The target is a BolA/IbaG family iron-sulfur metabolism protein from unclassified Enterobacteriaceae.

Target sequence: MLQIKIKNKLKTIFNPVYLKIDSSNHVHNVIKSFKYHLNIIIVSDNFINQDFITRHRSIYNALTNELINDIHALSLHTYTIKEWKKL

Starting minibinder sequence: MSEKFKVLIMKDVPIYAVGVMDPSKPSAVLFSIDKDVEVEFPNEKDGVKIMEIDKSEPEKVLDIVAEILKKSKRHTEEEKEDILKLVKELVEN

Structure prediction before any mutation:
Amino acid sequence: MLQIKIKNKLKTIFNPVYLKIDSSNHVHNVIKSFKYHLNIIIVSDNFINQDFITRHRSIYNALTNELINDIHALSLHTYTIKEWKKL
Amino acid sequence: MSEKFKVLIMKDVPIYAVGVMDPSKPSAVLFSIDKDVEVEFPNEKDGVKIMEIDKSEPEKVLDIVAEILKKSKRHTEEEKEDILKLVKELVEN
């Protein structure tokens, strides 16, 4: 549910050619919250001419509610198509 | 230039965010902090505080993140440990 919600948001906003979301589940029963860390790989030409700070800020803004409520940490790997092909 | 990690506090967002980045590998770890967390950083531009740390000294990244997390009210101790683990993986890779 969380991964699908995030995937749909990022697809809508960034129109990525590649998007992979991996989660690490850690249950915090004492606090009554089920917070995750997510690893996201996103390849989008929306990132052309954007430095990494700008890219990461735009993703953070897109996921603000999830970062407040559902995620304690986010690992990001952002690429343009050109950058991705050089890998 | 690509020989430094960056630790950022982004204050121009609805809730403050910390980013740890390796600019040579478009990778970052991001987490939220409360707006009342105060940490001294040498540079600020457009609501973003920036600290650059030489890649020869990766443990300094962990030290500053630990200092930030110590002041955070948003995270359990387990969440802080997870964040530090992610940052350690970023600086070691």

All structures and binding changes described here are computed predictions, not experimental observations.

## Round 1: A28I

The binder's Ala28, in strand 3, rests against target His56 and pairs its backbone with target Leu76. What does a bulkier isoleucine do?

Computed binding holds level, so the parent sequence stays. Ile28 adds packing on target Leu76, but binder Met21 loses contact with target His56, perhaps offsetting the gain.

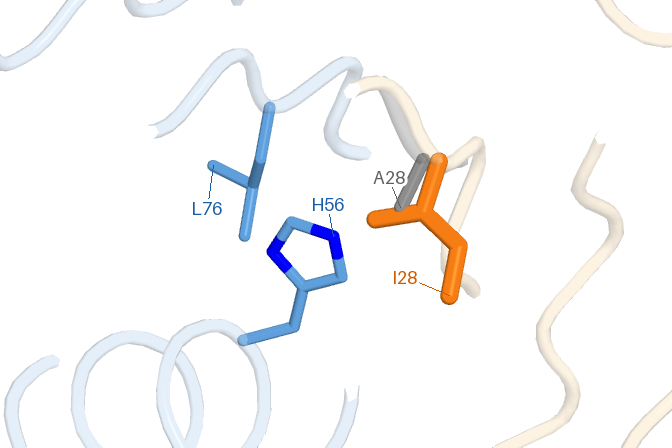
A28I beside target His56 and Leu76, with the old side chain gray, the new one orange and target residues blue. In every panel, a dashed line is a polar contact in that particular model; some don't hold up in repeat predictions, and the text doesn't count them.

## Round 2: I15R

Binder loop residue Ile15 touches target Tyr60 and Ile68, and its backbone hydrogen-bonds to that tyrosine. How does arginine fare?

Predicted affinity is about the same, and the edit is dropped. Arg15 retains only the contact with target Ile68, where its long hydrocarbon stem may stand in for isoleucine.

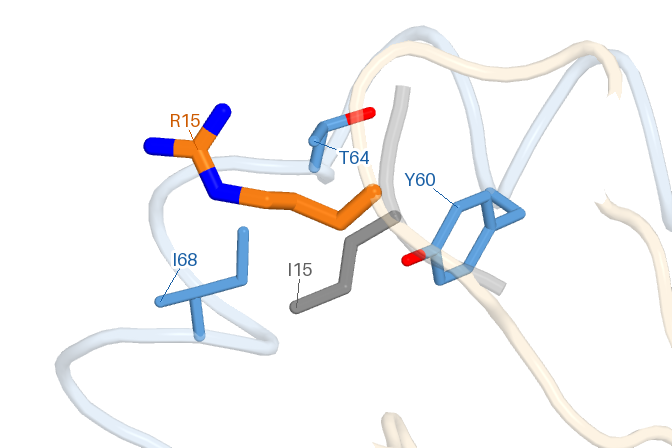
I15R with target Tyr60, Thr64 and Ile68.

## Round 3: T76S

Thr76, in a binder loop, has no lasting contact with the target. Does removing its methyl group matter?

Computed binding hardly moves, and threonine stays. Serine makes no steady contact either, which probably explains the indifference.

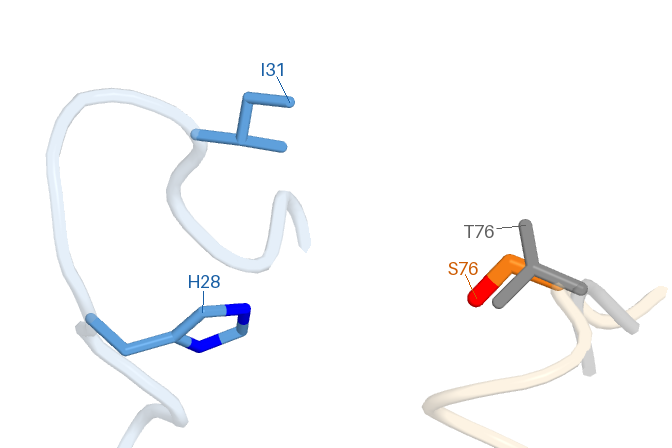
T76S with target His28 and Ile31.

## Round 4: S27Y

In binder strand 3, Ser27 hydrogen-bonds to target His77. What follows from placing tyrosine here?

Predicted affinity stays level, so serine remains. The ring lies against target Ser75 and His77, apparently an even trade for the lost hydrogen bond.

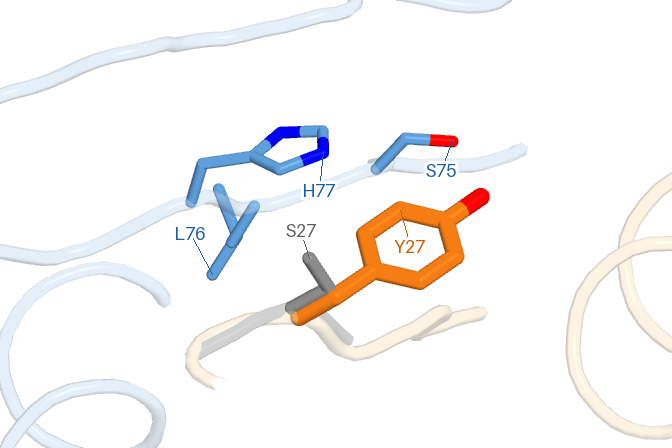
S27Y with target Ser75, Leu76 and His77.

## Round 5: L86V

Leu86, in binder helix 2, leans on target His37. How does the shorter valine compare?

Computed binding is essentially unchanged, and leucine stays. Valine still reaches that histidine, suggesting that either hydrophobic side chain suffices.

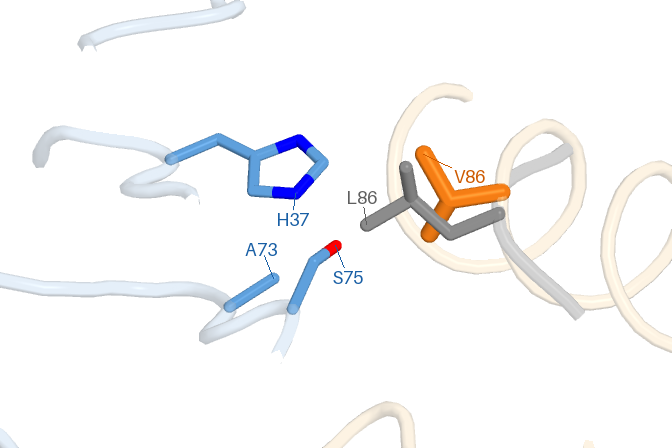
L86V with target His37, Ala73 and Ser75.

## Round 6: V48D

Val48, in binder strand 5, only grazes target Arg57. What does a negative charge do here?

Predicted affinity holds steady, and the edit is set aside. Asp48 forms a salt bridge with target Arg57 while binder Asp12 loses its own, so the arginine seems merely to change partners.

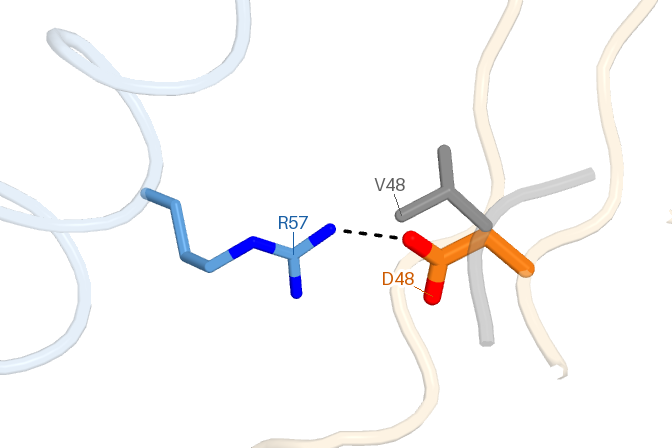
V48D with target Arg57.

## Round 7: P23L

The binder's loop residue Pro23 sits against target Phe52. Does leucine alter the picture?

Computed binding stays much the same, so proline remains. Leucine covers the same ring, which appears to accept either nonpolar partner.

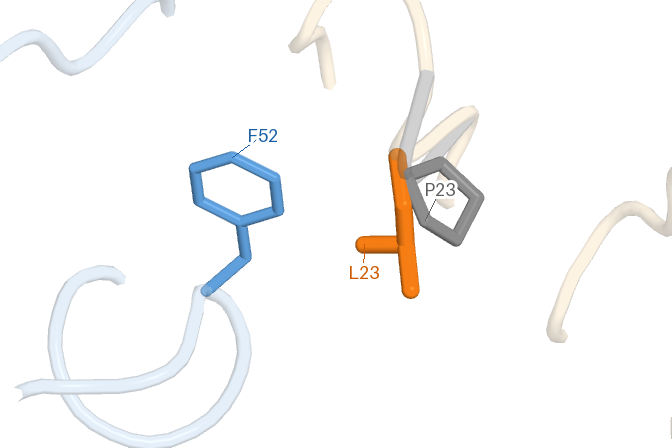
P23L with target Phe52.

## Round 8: P26N

Pro26, in binder strand 3, contacts target Phe52 and Tyr79 and pairs its backbone with target Thr78. What happens with asparagine?

Predicted affinity rises sharply, and P26N enters the parent sequence. Asn26 preserves those contacts and adds hydrogen bonds to the target's Glu83 and Thr78 backbone. Unlike proline, asparagine can donate hydrogen bonds, which likely secures this end of the strand pairing. Farther along, binder Phe31 now meets target Ala73.

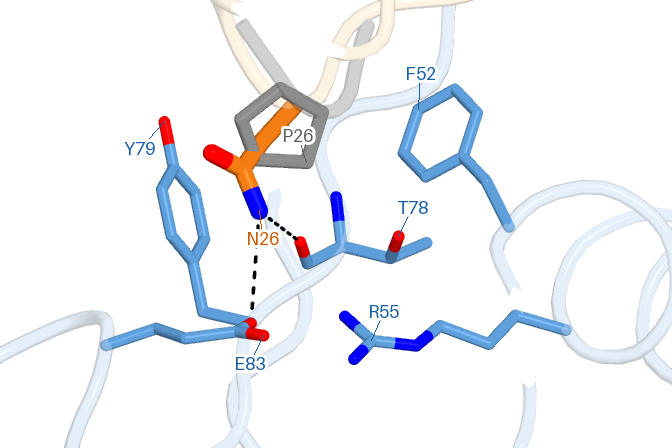
P26N with target Phe52, Arg55, Thr78, Tyr79 and Glu83.

## Round 9: H75Y

His75, in a binder loop, rests on target His72. How does the larger tyrosine ring fare?

Computed binding goes down, so histidine stays. Tyr75 keeps the contact and hydrogen-bonds to the backbone of target His72, while binder Asp12 and Val13 lose packing on target Arg57. With gains as well as losses, the contacts do not clearly explain the decline.

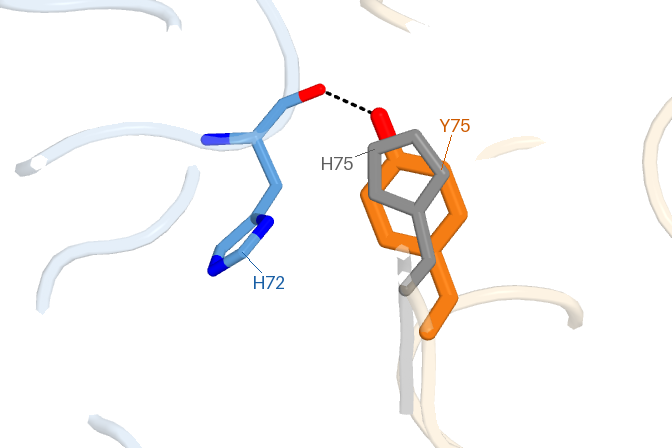
H75Y with target His72.

## Round 10: A17I

Ala17, in binder strand 2, touches target Tyr60. What comes of enlarging it to isoleucine?

Predicted affinity barely shifts, and alanine is retained. Ile17 reaches target Leu67 as well as Tyr60, so there seems to be room here but little reward for filling it.

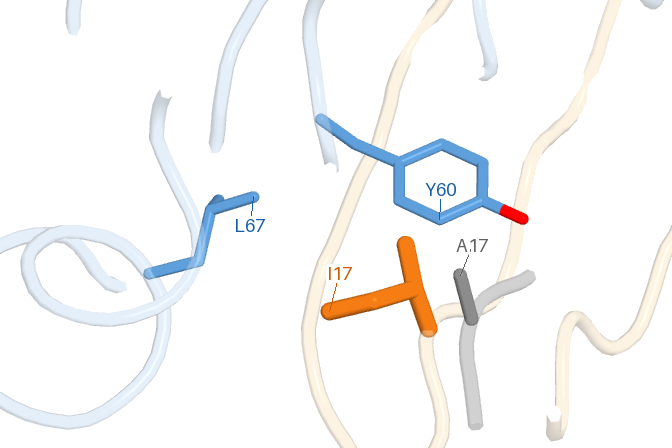
A17I with target Tyr60 and Leu67.

## Round 11: D82N

Asp82, in binder helix 2, touches target His26 and His72 and hydrogen-bonds to target His37 and His72. What if it becomes a neutral asparagine?

Computed binding is about level, and the edit is dropped. Asn82 touches only target His26. The lost bonds may contribute little, or new contacts elsewhere, such as binder Pro14 against target Thr64, may compensate.

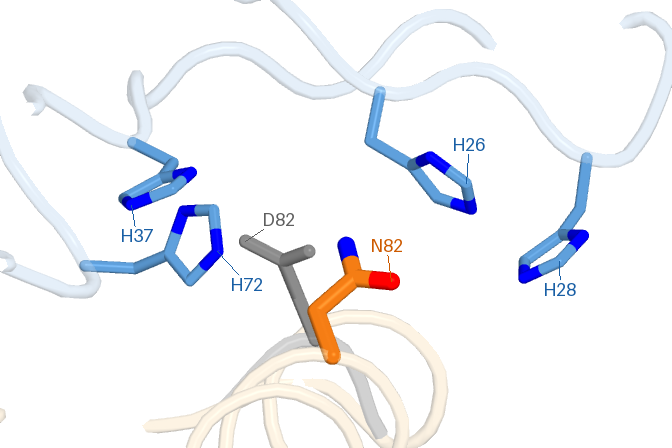
D82N with target His26, His28, His37 and His72.

## Round 12: S32P

Ser32, in binder strand 3, lightly brushes target Tyr60 and Leu67. What does proline do in its place?

The edit is predicted to strengthen binding and joins the parent sequence. Pro32 only skims those residues and target His72, while binder Val13 gains contact with target Asn61. The contacts explain little, though proline may stiffen the backbone in a suitable shape.

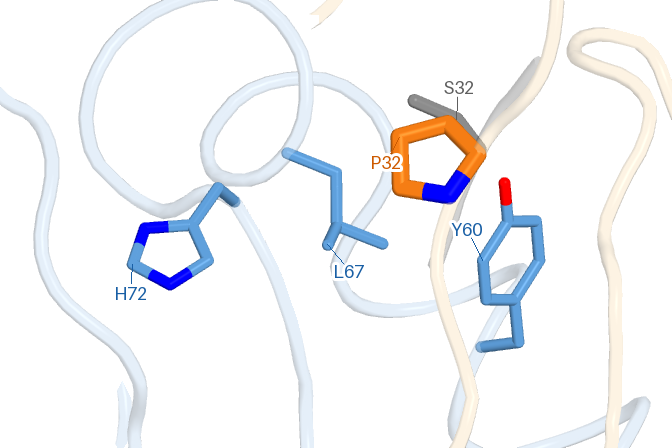
S32P with target Tyr60, Leu67 and His72.

## Round 13: L8V+V13G

Leu8, in binder strand 1, contacts target Ile53, and binder loop residue Val13 contacts target Arg57, Tyr60 and Asn61. What happens when they shrink to valine and glycine, respectively?

Computed binding goes up, and both edits are carried forward. Val8 still meets target Ile53, now joined by binder Lys6. The backbones of binder Gly13 and Met10 hydrogen-bond to target Tyr60, while that of binder Tyr16 lets go. Glycine may let the loop settle around the target's tyrosine, but neither edit is tested alone, so neither can take the credit.

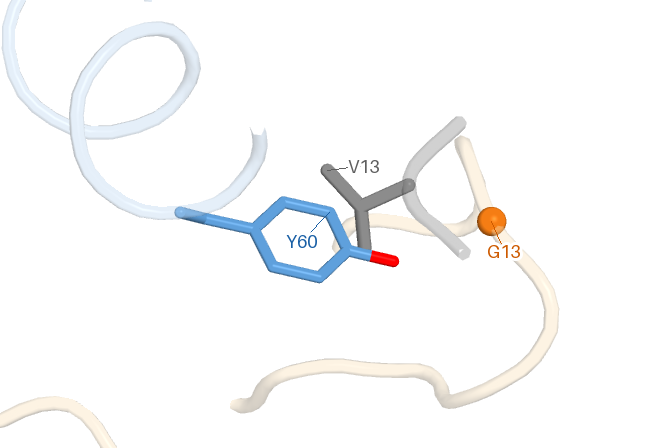
V13G with target Tyr60, with the old binder overlaid on the new pose.

## Round 14: M10S

Met10, in binder strand 1, lies against target Arg57 and Tyr60, and its backbone hydrogen-bonds to the latter. How does a small, polar serine compare?

Predicted affinity falls, and methionine stays. Ser10 scarcely reaches target Arg57, and binder Asp12 loses its packing there and its backbone bond to target Tyr60. A sizeable nonpolar side chain probably supports this whole patch.

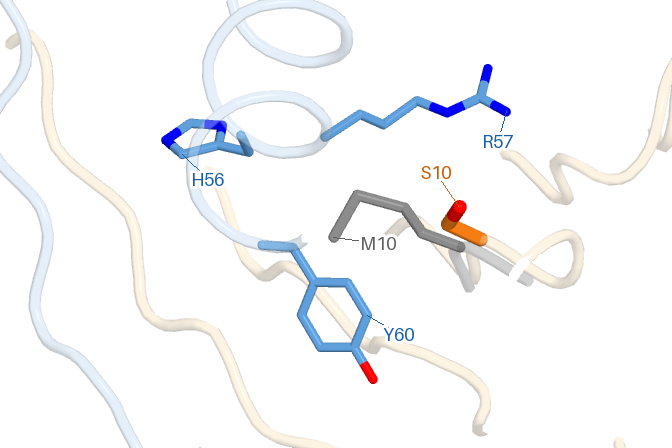
M10S with target His56, Arg57 and Tyr60.

## Round 15: A28S

Ala28, in binder strand 3, still touches target His56 and pairs with the backbone of target Leu76. Does adding a hydroxyl matter?

Computed binding shows no real change, so alanine remains. Ser28 gains a hydrogen bond to target His56. Alanine, isoleucine and serine all preserve the backbone pairing, which may matter more than the side chain.

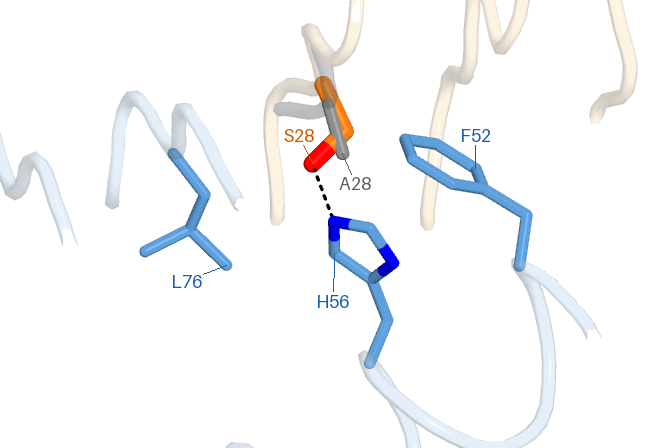
A28S with target Phe52, His56 and Leu76.

## Round 16: M10L

What if binder Met10, bridging target Arg57 and Tyr60 from strand 1, becomes leucine?

Predicted affinity is much as before, and the parent sequence stands. Leu10 keeps both contacts and the backbone bond to target Tyr60. Set beside serine, this suggests that the position needs hydrophobic bulk rather than methionine specifically.

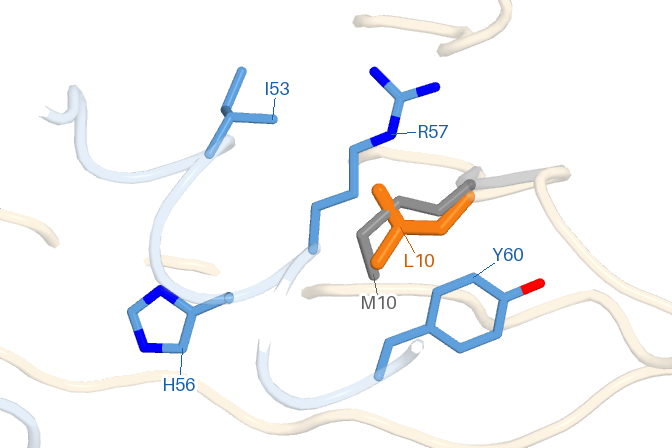
M10L with target Ile53, His56, Arg57 and Tyr60.

## What the predictions favor

The best design carries L8V+V13G+P26N+S32P, and its predicted affinity is far above that of the start.

Final sequence: MSEKFKVVIMKDGPIYAVGVMDPSKNSAVLFPIDKDVEVEFPNEKDGVKIMEIDKSEPEKVLDIVAEILKKSKRHTEEEKEDILKLVKELVEN

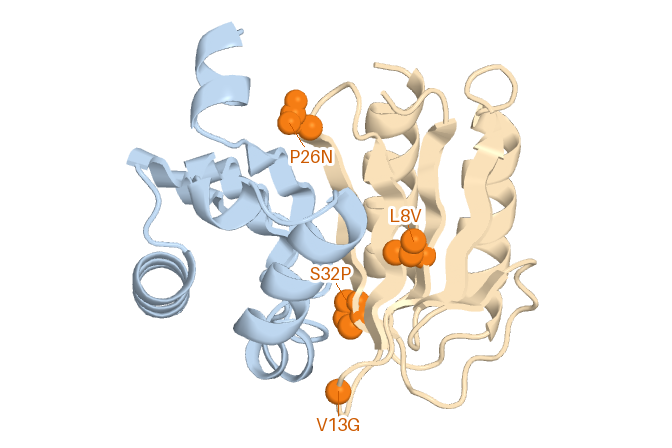
The final complex, with the target pale blue, the binder pale orange and side chains that differ from the start as orange spheres.

The predictions favor a binder whose positions 26, 28 and 30 pair with the target's backbone at Thr78, Leu76 and Leu74. The clearest preference is for asparagine over proline at binder position 26, where it can hydrogen-bond to target Thr78 and Glu83. At position 32, at the strand's other end, proline is preferred to serine.

Against the target helix bearing Ile53, Arg57 and Tyr60, they favor methionine or leucine at binder position 10, and valine at 8 together with glycine at 13, with the binder's backbone hydrogen-bonding to target Tyr60.

The edits to avoid are serine at binder position 10 and tyrosine at 75, both predicted to weaken binding. The larger side chains tried at binder positions 17, 23, 27 and 28 bring no computed benefit, and neither does an acid at 48 that takes over an existing salt bridge.